# A minibinder against a Rhodobacterales glyoxalase-related protein

We started with a 76-residue minibinder that laid two helices across its target, a glyoxalase-related protein domain-containing protein from Rhodobacterales. All structures and binding outcomes here were computed predictions, not laboratory measurements.

Target sequence: MKQTEFGTDVPNVDALKAQAKRLRTAMSEKQTPITQSMALEAIARQWGFRDWNTLSAKAKSNQPRAWHVGQRVSGRYLGHTFNGHLKAVRSASGGYWYVTVIFDEPVDVVTSNAFSSFRKQVNVVLNEDAVTQAKTSDGVPHMELRAA

Starting binder: SDDEEELRAILAALGPVLIEFAEWLFKAVRRQNGIPDDADENTPEDRALRAMIYEVFMRRNYEIALQILARRKAAQ

Structure prediction before any mutation:
Amino acid sequence: MKQTEFGTDVPNVDALKAQAKRLRTAMSEKQTPITQSMALEAIARQWGFRDWNTLSAKAKSNQPRAWHVGQRVSGRYLGHTFNGHLKAVRSASGGYWYVTVIFDEPVDVVTSNAFSSFRKQVNVVLNEDAVTQAKTSDGVPHMELRAA
Amino acid sequence: SDDEEELRAILAALGPVLIEFAEWLFKAVRRQNGIPDDADENTPEDRALRAMIYEVFMRRNYEIALQILARRKAAQ
């Protein structure tokens, strides 16, 4: 498999897709519209790859960092679905991530009491699978996080 | 010709994408070489690195633009 001629990694898949979208927009503005497939293949060729499947596979294999500040995210927290963004991100050895999640809507984390306890912000430690090691007594992870 | 005008438009659309990718790669190579992100970017070495990166990307840009033109003509 070819490497870049500069011996570096490529941008992550999300960044490459964002560039393809911007290319499509620019082509439309110049009255020369192209399909999404054509845009993705153009991005792959720009980076010296034969096709999009080859570039995207390389981008996935060379992207150890999964999270960044400001990133839109979704997931489950103590069984409650949420959407939000990352306020803080810090990587740690062993593939762990320290993140601060800001929820779009406060999450009521109390299930057995006569009153509510809402959280808008939580700090968690995620493993490489984007899941907390901390779990409920029923074995459910405290958080499962996904890129939005 | 009409093909030349369309090719020029395609190249103009590819230009901003080329710049963004070239600058990303410039920073990636500097980082790989141990240069801090906040270090001066205008040394003779930096200018040489940019020139090399832009030459590669501009050559590919032209090839890509020809492919796009051909695919657009085939879809008519």

Along the binder's first helix, Ile10, Ala13, Leu14 and Val17 covered the target's Leu23, Ala26 and Met27. Further on, binder Phe21, Trp24 and Leu25 gathered around target Trp47 and the loop near the target's N-terminus. The second helix ran past target Phe6, Gln46 and Arg45. Salt bridges joined binder Glu20 to target Arg22, and binder Arg60 to target Glu5.

Each design was compared with the best one so far, our baseline.

## 1. L25F

With L25F, predicted binding weakened. Binder Leu25 had nestled against target Phe6, Thr8 and Trp47. The variant could not be placed reliably on the target, so its contacts offered no explanation, and leucine stayed.

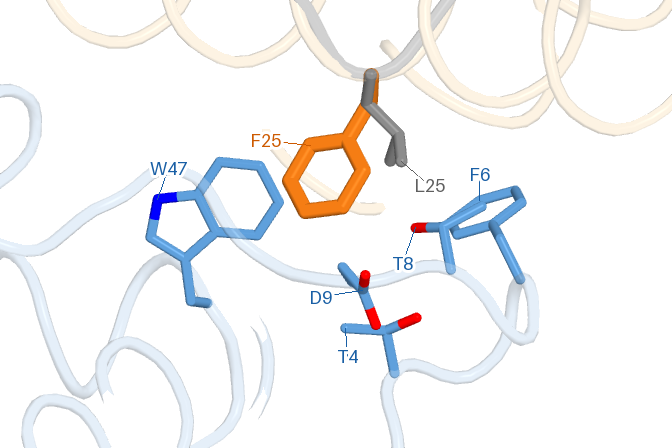
L25F overlaid on the earlier pose, with the old side chain gray, the new one orange, and target residues including Phe6, Thr8 and Trp47 blue. Dashes in these pictures mark polar contacts in a single prediction; the discussion ignores those that don't recur across predictions.

## 2. A28L

The short version for A28L: much worse predicted binding. Binder Ala28, late in the first helix, had only grazed target Thr8. With leucine, no dependable binding arrangement emerged, which left the cause open.

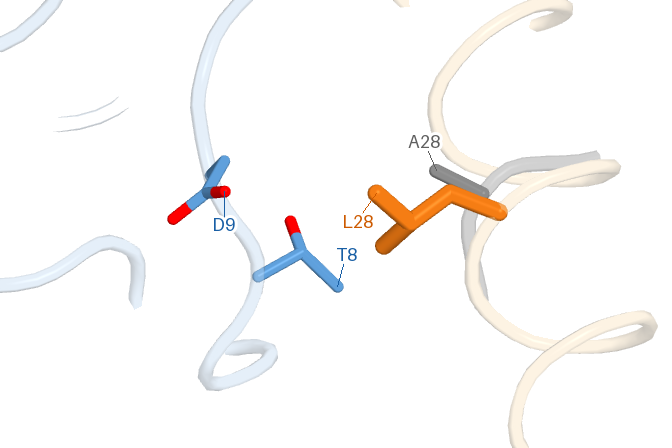
A28L overlaid on the earlier pose, beside target Thr8 and Asp9.

## 3. R60H

Compared with the baseline, the binder carrying R60H showed a loss of predicted affinity. From the second helix, Arg60 had paired with target Glu5 and hydrogen-bonded to the backbone of target Gln46. Histidine instead met target Leu23 in a different pose. Being shorter and mostly neutral, it probably could not maintain the salt bridge.

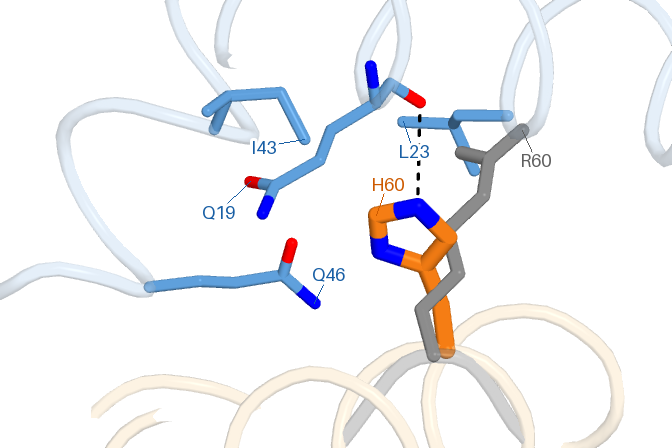
R60H in the new pose, with target Gln19, Leu23, Ile43 and Gln46.

## 4. Q67D

Modelled binding strength for the Q67D variant seemed far higher than for the baseline. Binder Gln67, on the second helix, had simply rested against target Arg45. Aspartate kept that contact and added a salt bridge, a plausible source of the gain. Elsewhere, binder Ala9 and Ala12 reached target Lys30, while binder Phe57 lost its backbone hydrogen bond to target Gln46. This design became the baseline.

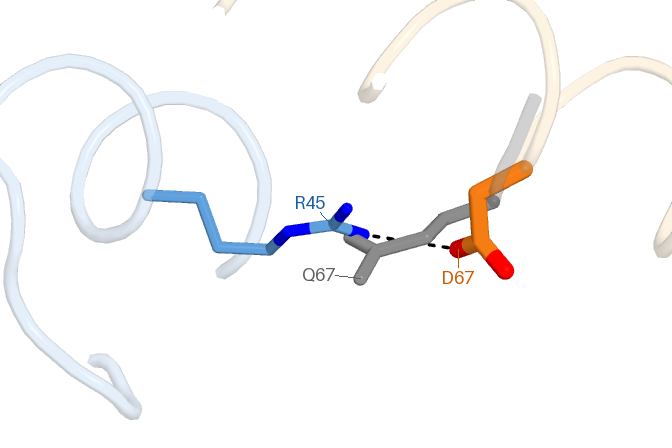
Q67D beside target Arg45.

## 5. R60K

The R60K variant was expected to bind far more weakly than the baseline. Lysine preserved the salt bridge to target Glu5 but lacked arginine's hydrogen bond to the backbone of target Gln46. Binder Glu20 also lost its hydrogen bond to target Gln19. In this setting, keeping the charge was apparently not enough.

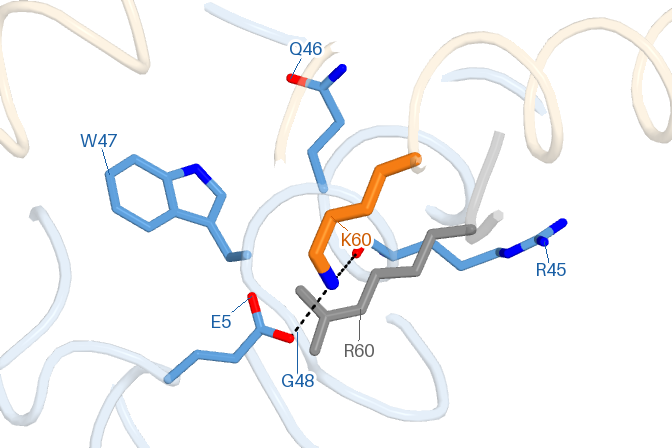
R60K among target Glu5, Arg45, Gln46 and Gly48.

## 6. V17Y

V17Y yielded a binder predicted to grip the target less firmly. Val17, midway along the first helix, had touched target Gln19 and Leu23. Tyrosine hydrogen-bonded to the backbone of target Arg22 and Leu23, but binder Ala9 and Ala12 let go of target Lys30. Accommodating the large ring may have cost more than the new bonds returned.

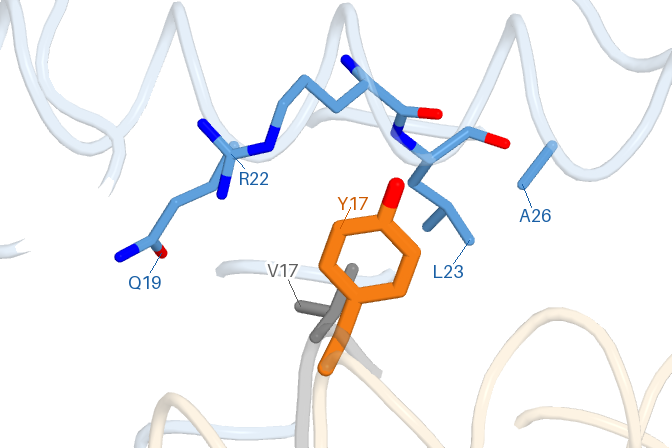
V17Y in the new pose, with target Gln19, Arg22 and Leu23.

## 7. D2K and F21T

With D2K and F21T together, predicted binding improved. Binder position 2 made no lasting contact with the target before or after. Binder Phe21 had lain among target Pro11, Leu16, Gln19, Ile43 and Trp47. The smaller threonine stayed against Trp47 and hydrogen-bonded to target Gln19 and Gln46. A hydroxyl may suit those amides, but neither mutation was tried alone, so we could not divide the credit. Both joined Q67D in the baseline.

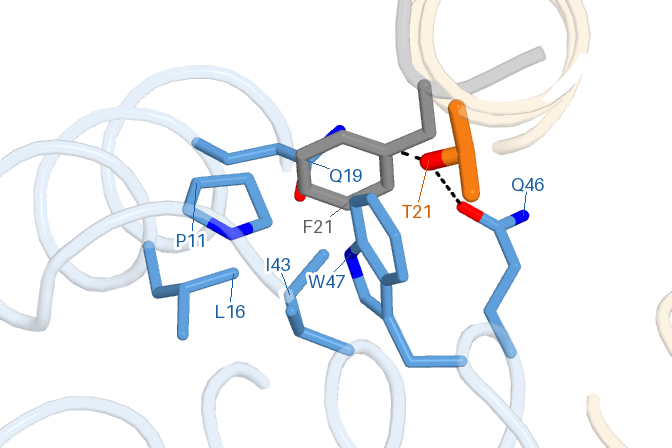
F21T among target Pro11, Leu16, Gln19, Ile43, Gln46 and Trp47.

## 8. L25F

The short version for L25F on this baseline: no real change in predicted binding. Like leucine, phenylalanine lay against target Phe6, Thr8 and Trp47, although it gave up target Thr4. A mutation that had hurt earlier was now tolerated, suggesting that its effect depended on the rest of the binder. We kept leucine.

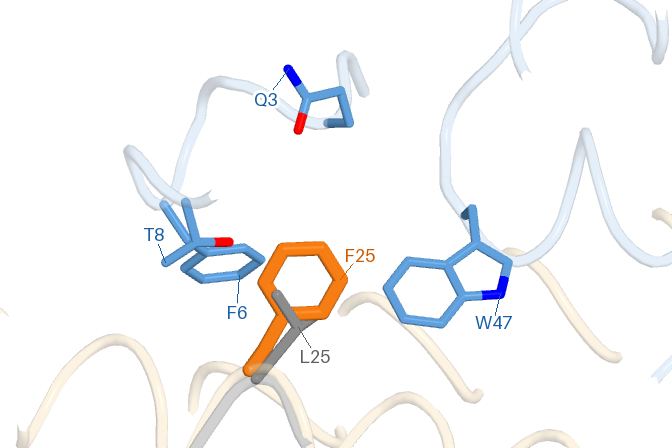
L25F in the new pose, with target Gln3, Phe6, Thr8 and Trp47.

## 9. F57E

Compared with the baseline, the binder carrying F57E showed a gain in computed affinity. Phe57, on the second helix, had leaned on target Gln46. Glutamate hydrogen-bonded to that residue through both side chain and backbone, while binder Thr21 lost its own bond to it. The target's amide probably favored a polar partner here over an aromatic ring. F57E was carried forward.

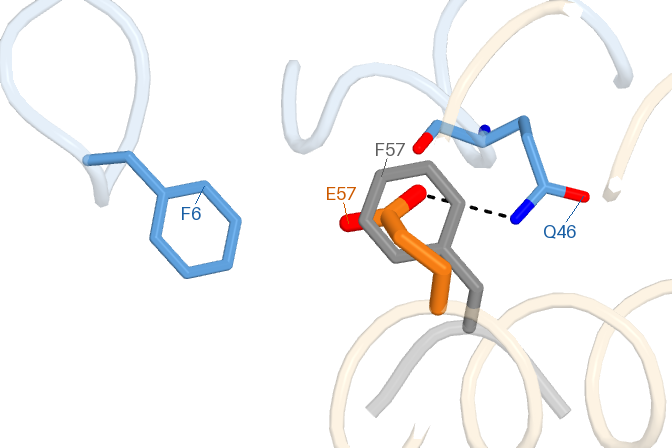
F57E beside target Phe6 and Gln46.

## 10. E6D

Predicted binding strength for E6D seemed about level with the baseline. Binder Glu6, early in the first helix, had rested on target Thr32, which the shorter aspartate hardly reached. That contact apparently mattered little, and glutamate stayed.

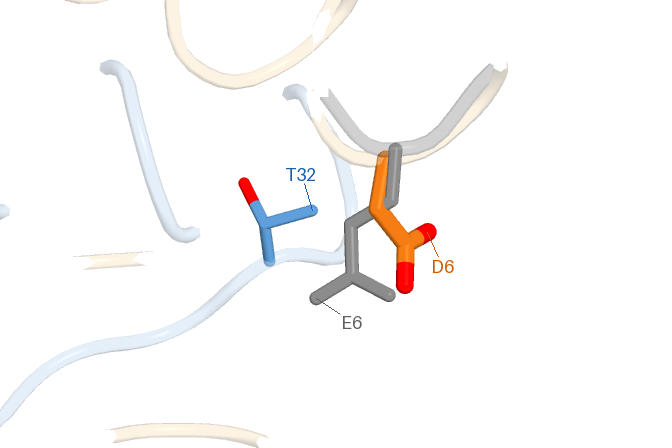
E6D beside target Thr32.

## 11. R60K

On this baseline, R60K was expected to bind about as well as its parent. Lysine again retained arginine's salt bridge to target Glu5, and this time it also hydrogen-bonded to the backbone of target Gln46. That bond might explain why it fared better than before, though the baseline's arginine now managed without it. We retained Arg60.

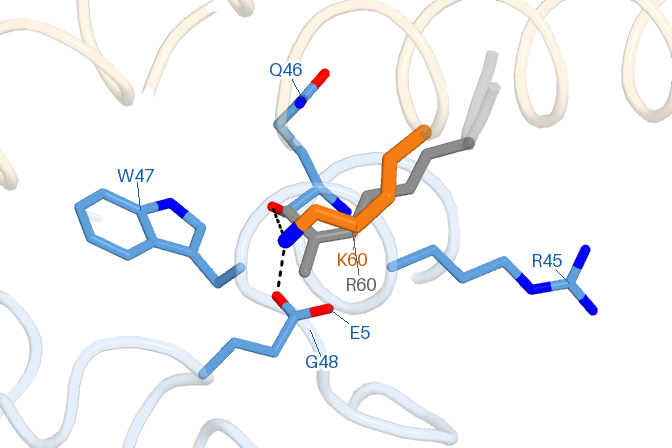
R60K with target Glu5, Gln46, Trp47 and Gly48.

## 12. V29L

V29L yielded a binder modelled to grip about as firmly as the baseline. Binder Val29 had only brushed target Phe6 and Thr8, and the longer leucine settled against both. Closer contact with this loop brought no evident benefit, so the mutation was left behind.

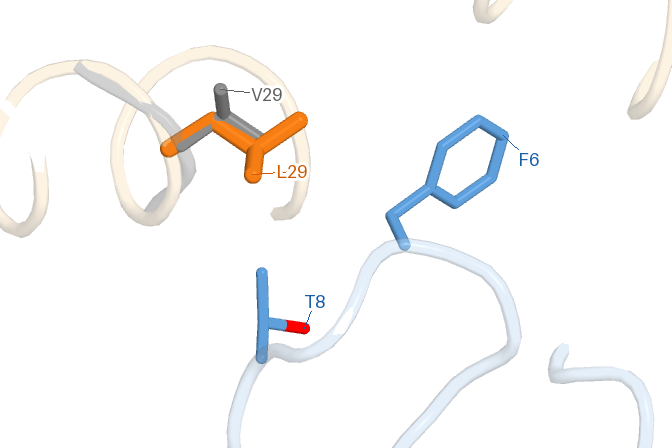
V29L beside target Phe6 and Thr8.

## 13. R60H and N61Y

With R60H and N61Y together, predicted binding weakened sharply. Binder Arg60 had paired with target Glu5, and binder Asn61 had hydrogen-bonded to target Gln46. The variant sat differently, with His60 against target Leu23 and Tyr61 lacking any consistent partner. R60H alone had been harmful on the starting design, making it a suspect, but the tyrosine's share remained unknown.

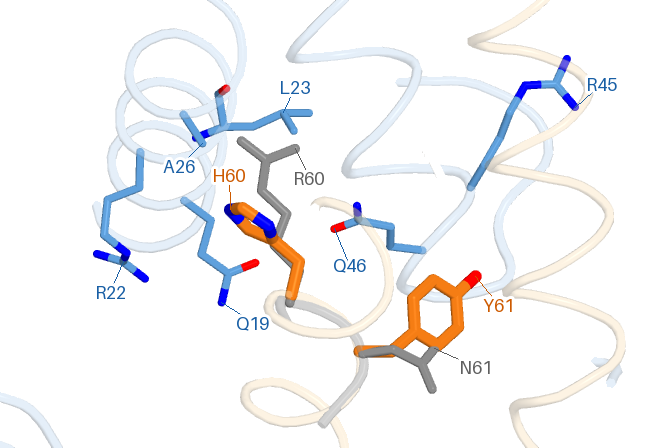
R60H and N61Y in the new pose, with target Gln19, Leu23, Arg45 and Gln46.

## 14. A28Y

The short version for A28Y: predicted binding was much the same. Binder Ala28 had touched target Thr8, whereas tyrosine reached target Gly7 and Asp9. Meanwhile, binder Leu25 lost target Thr4 and Phe6, perhaps an even trade. Since this large ring was tolerated, size alone hardly explained the earlier A28L result. Alanine stayed.

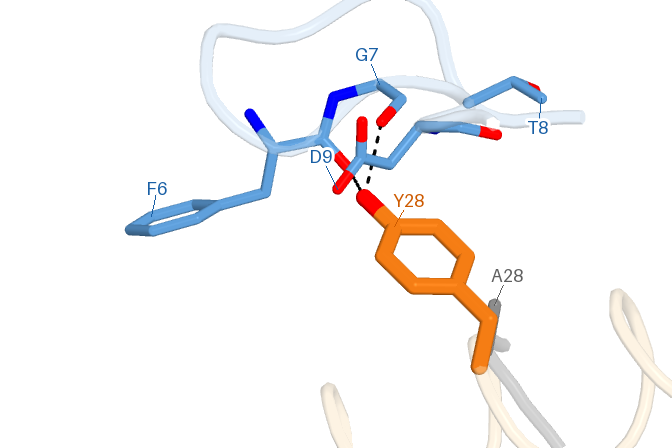
A28Y along target Phe6, Gly7, Thr8 and Asp9.

## 15. V17S

Against the baseline, the binder carrying V17S lost predicted affinity. Binder Val17 had by now settled among target Leu23, Ile43 and Gln46. In an altered pose, serine touched target Met1 and hydrogen-bonded to the backbone of target Gln46. Taken with V17Y, this suggested a site suited to a compact, nonpolar side chain.

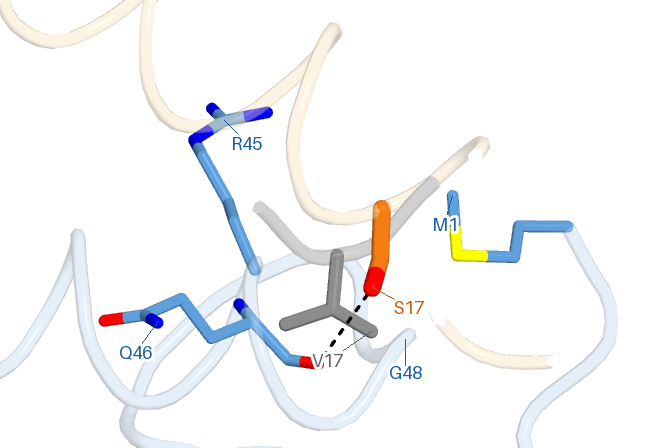
V17S in the new pose, with target Met1, Arg45, Gln46 and Gly48.

## 16. A13I

Computed binding strength for A13I seemed roughly equal to the baseline's. Isoleucine kept alanine's contacts with target Ala26 and Met27 and added target Lys30, but binder Glu6 and Ile10 came away from target Thr32. These changes may have cancelled out, and the baseline stood.

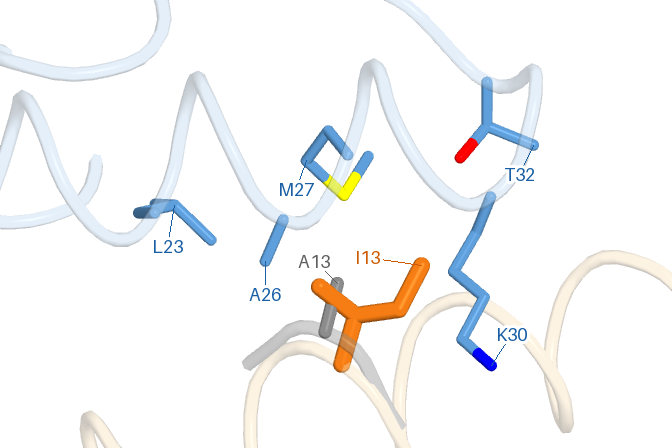
A13I among target Ala26, Met27, Lys30 and Thr32.

## 17. A13E

The A13E variant was expected to bind far more weakly than the baseline. Binder Ala13 had faced target Ala26 and Met27, but the variant moved, leaving glutamate just skimming target Glu5 and Phe6. Since isoleucine had fitted, the likelier problem was the cost of burying a charge against a nonpolar patch.

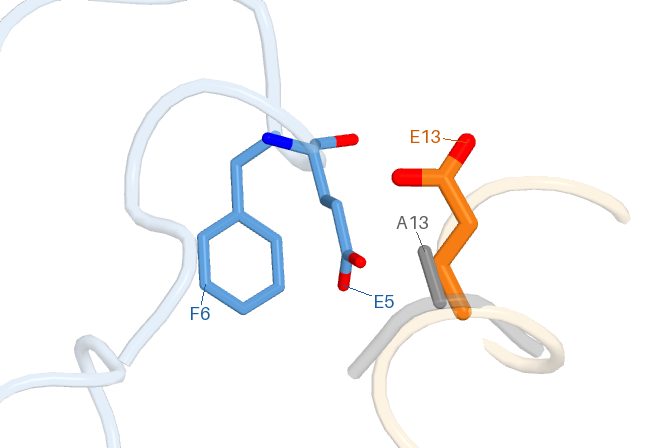
A13E in the new pose, with target Glu5 and Phe6.

## 18. L18H

L18H yielded a binder predicted to grip far less firmly. Binder Leu18 had made only glancing contact with target Gln46, while histidine met target Gln3 and Gln46 in a rearranged complex. Leucine may have supported the packing of the binder's own helices, though the interface contacts could not establish that.

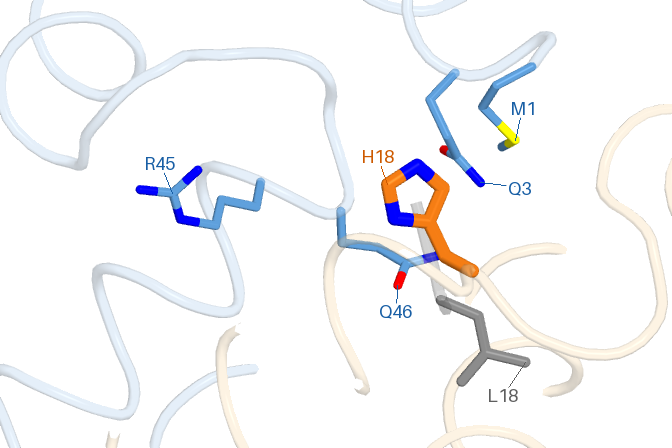
L18H in the new pose, with target Met1, Gln3, Arg45 and Gln46.

## The final design and the target's preferences

The best design came from step 9 and carried D2K, F21T, F57E and Q67D. Its predicted binding was far better than the start's, and its interface was modelled with confidence.

Final binder: SKDEEELRAILAALGPVLIETAEWLFKAVRRQNGIPDDADENTPEDRALRAMIYEVEMRRNYEIALDILARRKAAQ

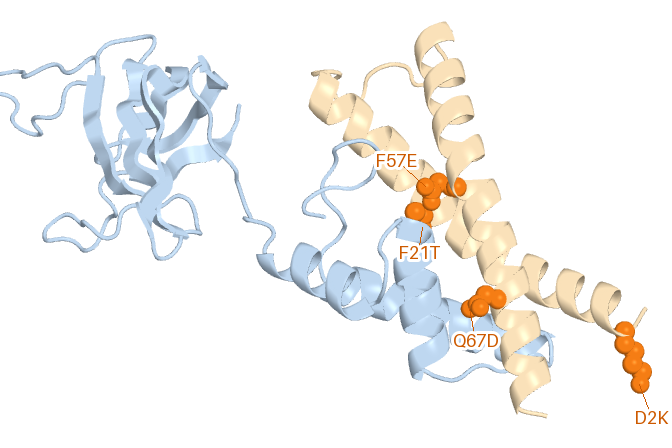
The whole final complex, with the target pale blue, the binder pale orange, and side chains that differ from the start as orange spheres.

So what did this target want? On the binder's first helix, the predictions favored a nonpolar face at positions 10, 13, 14 and 17, set against the patch around target Leu23 and Met27. Alanine or isoleucine served at 13, and valine did best of those tried at 17. Binder Trp24 and Leu25 covered target Trp47, while binder Met52, Ile53 and Val56 covered target Phe6, although of these only position 25 was varied.

Around that packing, the predictions favored matched polar partners. Binder Glu57 and Asn61 hydrogen-bonded to target Gln46, and binder Thr21, introduced only alongside Lys2, bonded to target Gln19. Binder position 60 called for a long, positive side chain facing target Glu5, with arginine more dependable than lysine. Aspartate at binder position 67 brought the largest predicted gain, though its salt bridge to target Arg45 was not among the final model's contacts.

The predictions argued against glutamate at binder position 13, tyrosine or serine at 17, and histidine at 18 or 60. Extra bulk at 25, 28 or 29, facing the target's loop, was at best neutral.